The target is a nucleotidyltransferase family protein from Bifidobacterium: MTIKLDNGKLASIVKQYGVAELYVFGSVARDEALPDSDVDLLYRLKPGATLGMLSRQQLIDDLQHLFGREVSLLSYDSLIRHAQKSRASRMFLEHITPDLIRIV

The starting binder is a nanobody (VHH) of 122 residues: QVQLVESGGGLVQAGASLRLSCAASGSTSRIRKGVMGWYRQAPGKQRELVAAITGYSDRTNYADSVKGRFTISRDRAKNMVYLQMNSLKPEDTAVYYCNFFYFSGRGEENSWGQGTQVTVSS

The site on the target is largely helical. It offers hydrophobic side chains at L79, M91 and F92, along with H82, H95 and the small residues A88 and S89. Its charged residues include R30, D40, R87 and D99. The nanobody meets this surface with all three CDR loops and a little framework.

All structures and binding outcomes here come from calculation, not experiment. Residues are numbered sequentially along each chain, rather than by an antibody scheme. Each round makes swaps in the parent, the best design so far, and is compared with it.

## Round 1: S57→L + F101→I

Binder S57, in CDR2, hydrogen-bonds to target H95, while F101, in CDR3, rests against target A88, S89 and F92. With both swaps, predicted binding is much weaker.

No reliable bound structure emerges. Leucine cannot make serine's hydrogen bond and isoleucine lacks the flat ring, so either swap could be responsible.

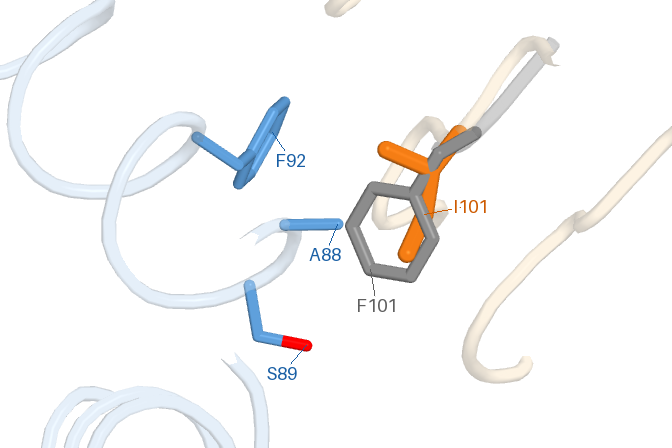
Binder F101→I beside target A88, S89 and F92, with the old side chain in gray, the new one in orange and target residues in blue. These views use one predicted model apiece and draw its polar contacts as dashes; some don't hold up in repeat predictions, and the text doesn't count them.

## Round 2: N61→K + G105→D

In CDR2, N61 hydrogen-bonds to target R87 and lies against M91. G105, in CDR3, only grazes target R56, L73 and L74. The pair is disfavored by the calculation.

Binder D105 forms a salt bridge with target R56, and binder R59 reaches target P98. However, K61 loses the hydrogen bond and most of the packing, and binder L49 and S57 lose their contacts with target R87 and H95, respectively. These losses may outweigh the gains, perhaps because lysine is a poor neighbor for an arginine.

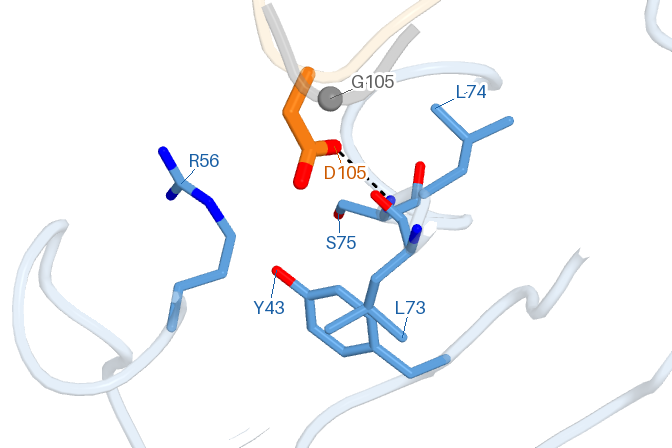
Binder G105→D with target Y43, R56, L73, L74 and S75.

## Round 3: A52→F + Y56→F

Both positions lie in CDR2. A52 sits against target M91, while Y56 hydrogen-bonds to target R30 and D99 and leans on R30 and H95. Computed binding goes down sharply.

The variant cannot be placed with confidence. A ring at 52 may be too bulky, and phenylalanine at 56 lacks the hydrogen-bonding hydroxyl, but the two effects cannot be separated.

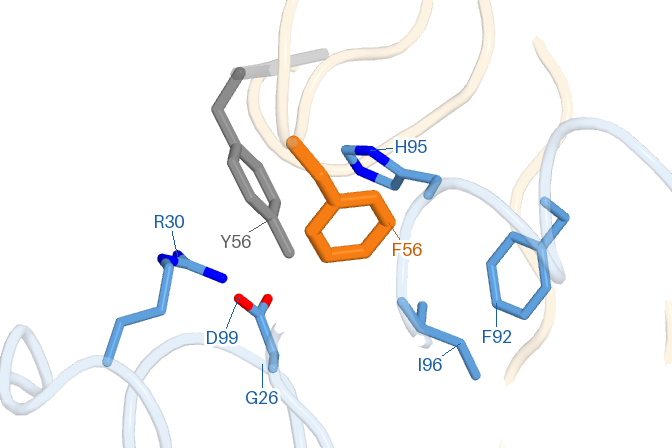
Binder Y56→F near target R30, H95 and D99, with the variant laid onto the parent's pose.

## Round 4: F103→I

The ring of F103, in CDR3, nestles among target S78, L79, H82 and F92. The isoleucine variant is a far poorer predicted binder.

Its binding geometry is uncertain, but this single swap suggests that hydrophobicity alone is not enough. A shorter, branched side chain probably cannot span the surface that the ring covers.

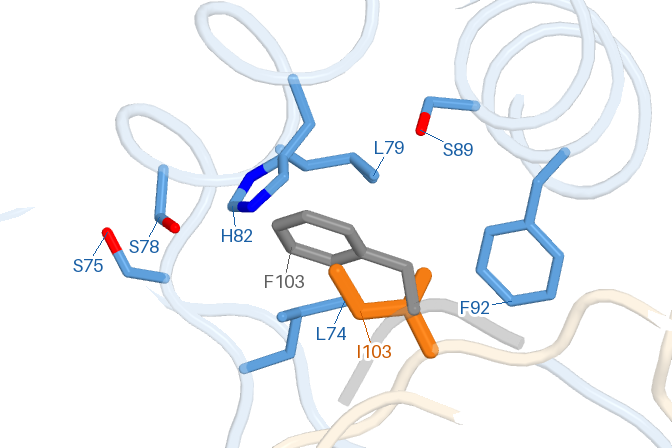
Binder F103→I among target S78, L79, H82 and F92.

## Round 5: Y56→A + F101→V

Binder Y56 contacts target R30, H95 and D99, and binder F101 covers target A88, S89 and F92. Replacing both is predicted to destabilize the complex greatly.

The calculation settles on no dependable arrangement. Trimming two aromatic rings probably removes packing in two places, though each swap's share is unknown.

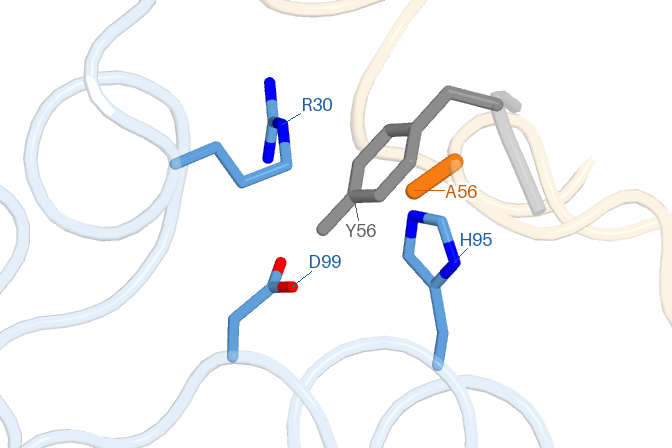
Binder Y56→A with target R30, H95 and D99, the variant superimposed on the parent's pose.

## Round 6: F103→V

Valine replaces the CDR3 ring that touches target S78, L79, H82 and F92. The calculation strongly disfavors the swap.

There is no trustworthy model of the new contacts. Valine is smaller still than isoleucine and presumably leaves the same space unfilled.

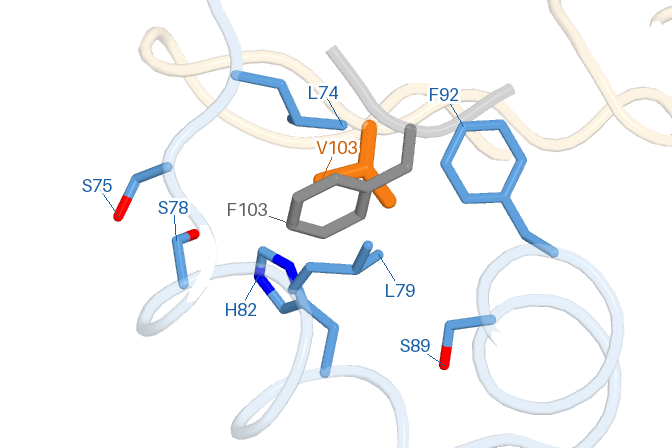
Binder F103→V beside target S78, L79, H82 and F92.

## Round 7: G55→H + F103→T

G55, in CDR2, just brushes target H95, while binder F103 fills the patch around target L79 and F92. Predicted binding is far weaker for the double swap.

How this variant would sit is unresolved. A small, polar threonine at 103 could account for the loss, given the earlier swaps there, but histidine may also crowd the CDR2 loop.

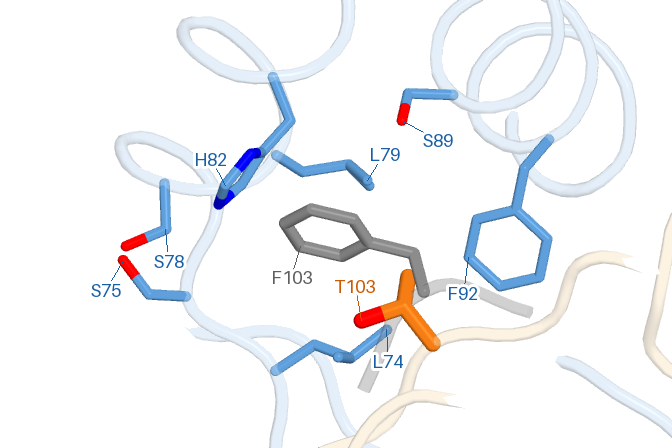
Binder F103→T with target S78, L79, H82 and F92.

## Round 8: I53→V

In CDR2, I53 makes only glancing contact with target M91. Computed binding is essentially unchanged, and the swap is not kept.

Valine touches target M91 just as lightly, so the missing methyl group seems to contribute little to the interface. Binder R32 also comes near the like-charged target R30, without an evident net cost.

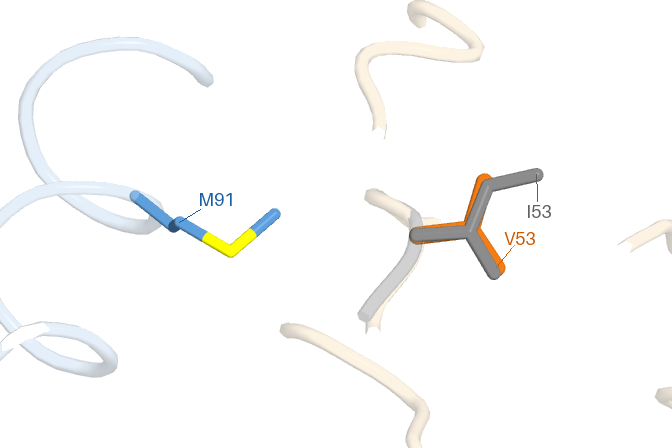
Binder I53→V next to target M91.

## Round 9: F101→Q

Binder F101 lies across target A88, S89 and F92, and here it is changed alone. Glutamine makes a much poorer predicted binder.

No convincing complex is obtained. A flexible, polar amide is probably a poor substitute for a ring that can lie flat over small residues and meet another aromatic side chain.

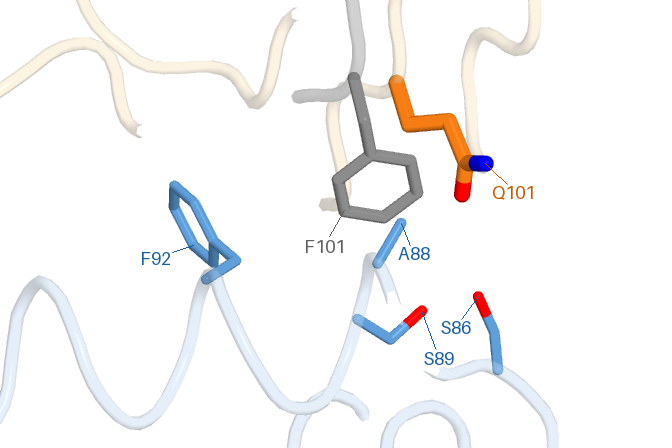
Binder F101→Q with target S86, A88, S89 and F92.

## Round 10: R32→T

R32, in CDR1, is linked to target H95 by a backbone hydrogen bond. The calculation has no real preference between the two designs, so the parent keeps arginine.

That bond survives with threonine, and binder Y56 gains one to the backbone of target H95. A contact that does not need the arginine side chain would explain the tolerance.

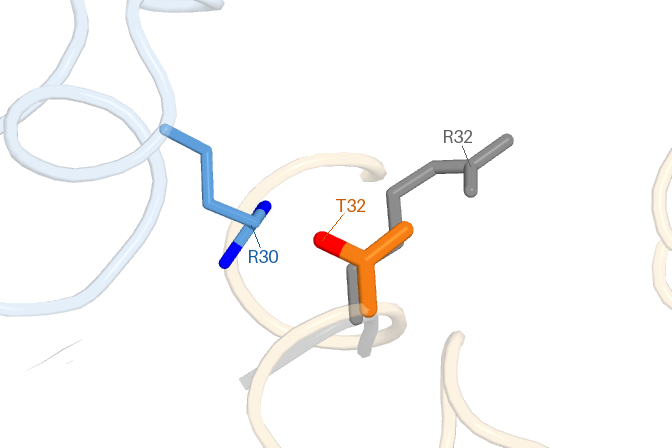
Binder R32→T near target R30.

## Round 11: Y56→R

Binder Y56 hydrogen-bonds to both the positive R30 and the negative D99 of the target, and also touches H95. With arginine, computed binding goes down.

The new side chain lies against target G26, R30 and H95 and forms a salt bridge with D99. It also brings a positive charge close to target R30, a likely penalty that neutral tyrosine avoids.

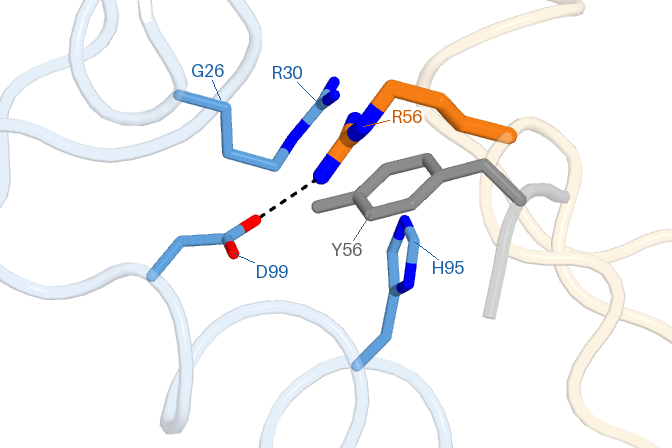
Binder Y56→R among target G26, R30, H95 and D99.

## Round 12: S57→Y + Y102→N

The parent is still the starting design, in which binder S57 hydrogen-bonds to target H95 and Y102, in CDR3, rests on target F92. The pair is predicted to stabilize the complex, and both swaps are carried forward.

Y57 lies against target P98 and D99 and hydrogen-bonds to D99, whereas N102 scarcely reaches target F92. Binder Y56 trades its packing on target H95 for packing and a hydrogen bond with target E32, and binder K33 gains a backbone hydrogen bond to target H95. The wider reach of CDR2 is a plausible cause, although neither swap is tested alone.

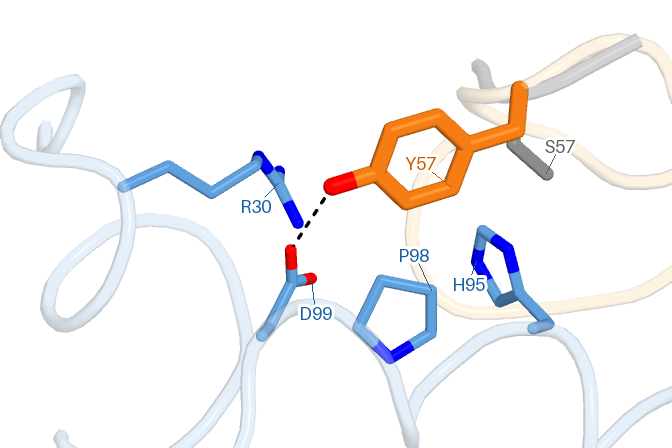
Binder S57→Y with target R30, H95, P98 and D99.

## Round 13: E108→F

E108, in CDR3, lies against target H82 and hydrogen-bonds to S86 and S89. Phenylalanine is heavily disfavored by the calculation.

The bound arrangement becomes uncertain. A carboxylate suits two serines because it accepts hydrogen bonds, and a bulky nonpolar ring probably cannot make up for losing them.

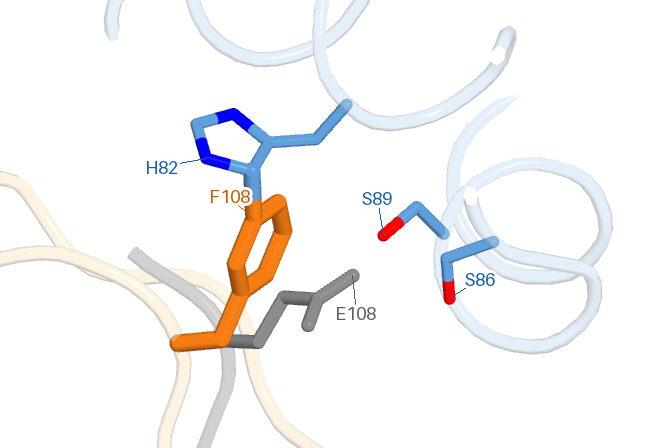
Binder E108→F beside target H82, S86 and S89.

## Round 14: F103→I

In the current parent, binder F103 touches target L74 as well as S78, L79, H82 and F92. Predicted binding is again much weaker with isoleucine.

This time the contacts can be read. I103 meets target L79, S89 and F92 but gives up packing on L74, S78 and H82, and binder E108 loses its hydrogen bond to target S86. This supports the idea that the ring's reach matters.

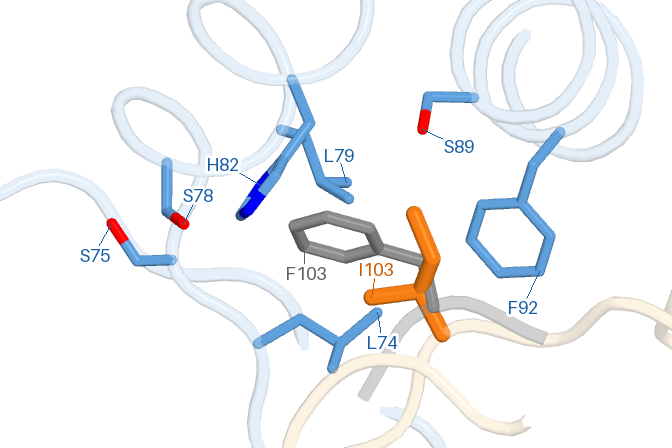
Binder F103→I among target L74, S78, L79, H82, S89 and F92.

## Round 15: K33→R

K33, in CDR1, forms salt bridges with target D38 and D40 and a backbone hydrogen bond to H95. Computed binding goes up, and the arginine variant becomes the parent.

R33 gives up target D38 but keeps the D40 and H95 contacts, adding a hydrogen bond to target S72 and packing against F92. Its broad, flat guanidinium group likely helps by preserving the charge while engaging more neighbors.

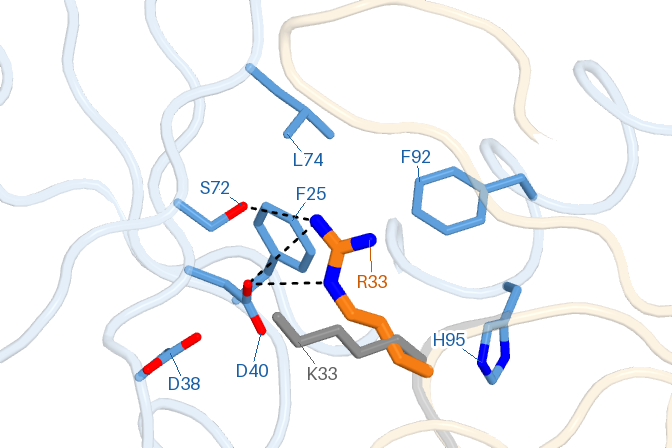
Binder K33→R with target D38, D40, S72, F92 and H95.

## Round 16: Y56→R + N102→Y

Binder Y56 now rests against target R30 and E32 and hydrogen-bonds to the latter, while binder N102 only skims target F92. The result is a far poorer predicted binder, and the parent stays.

Binder R56 forms a salt bridge with target D99. The restored Y102 meets target F92 and hydrogen-bonds to D40 and S72. Binder R33 gains a salt bridge with target D38 but loses its packing on D40 and F92 and its bond to S72. Binder Y102 and R33 may therefore compete for one patch, though Y56→R was already disfavored alone and may share the blame.

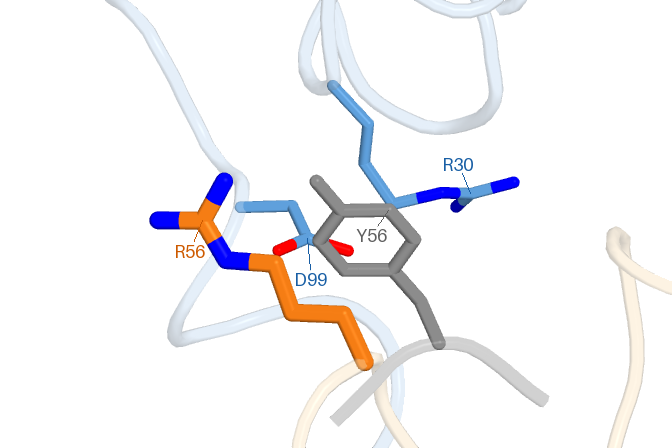
Binder Y56→R with target R30 and D99, the parent laid onto the variant's pose.

## The resulting design and its lessons

The best design overall carries K33→R + S57→Y + Y102→N: QVQLVESGGGLVQAGASLRLSCAASGSTSRIRRGVMGWYRQAPGKQRELVAAITGYYDRTNYADSVKGRFTISRDRAKNMVYLQMNSLKPEDTAVYYCNFFNFSGRGEENSWGQGTQVTVSS

Its predicted binding is much stronger than that of the starting nanobody, and its interface is modelled with confidence.

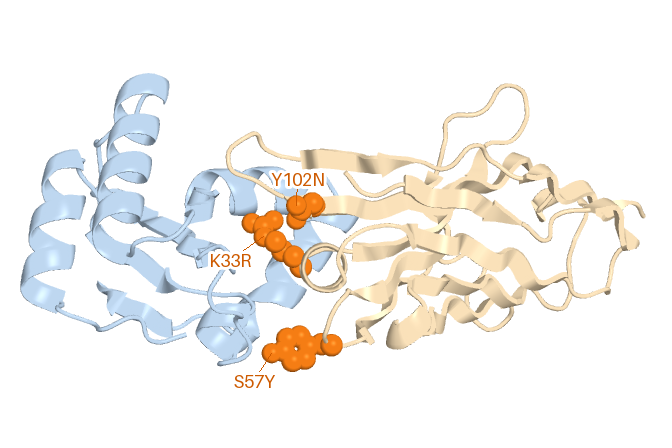
The whole final complex, with the target in pale blue, the binder in pale orange and the side chains that differ from the start as orange spheres.

The predictions favor aromatic rings at binder 101 and 103, both meeting target F92, and a hydrogen-bond acceptor at 108 facing target S86 and S89. Binder V35, A52 and N61 cover target M91, though none is tested alone. Around this core, the calculation prefers arginine at binder 33 for target D40 and S72, and tyrosine at binder 56 beside target R30. It also favors tyrosine at binder 57, reaching target P98 and D99, in combination with asparagine at binder 102.

The conservative swap at binder 53 and threonine at 32 make little predicted difference. The changes to avoid, by these calculations, are smaller or polar replacements for the two CDR3 phenylalanines, a nonpolar ring at 108, a positive charge at 56, and possibly a large side chain at 102 alongside binder R33.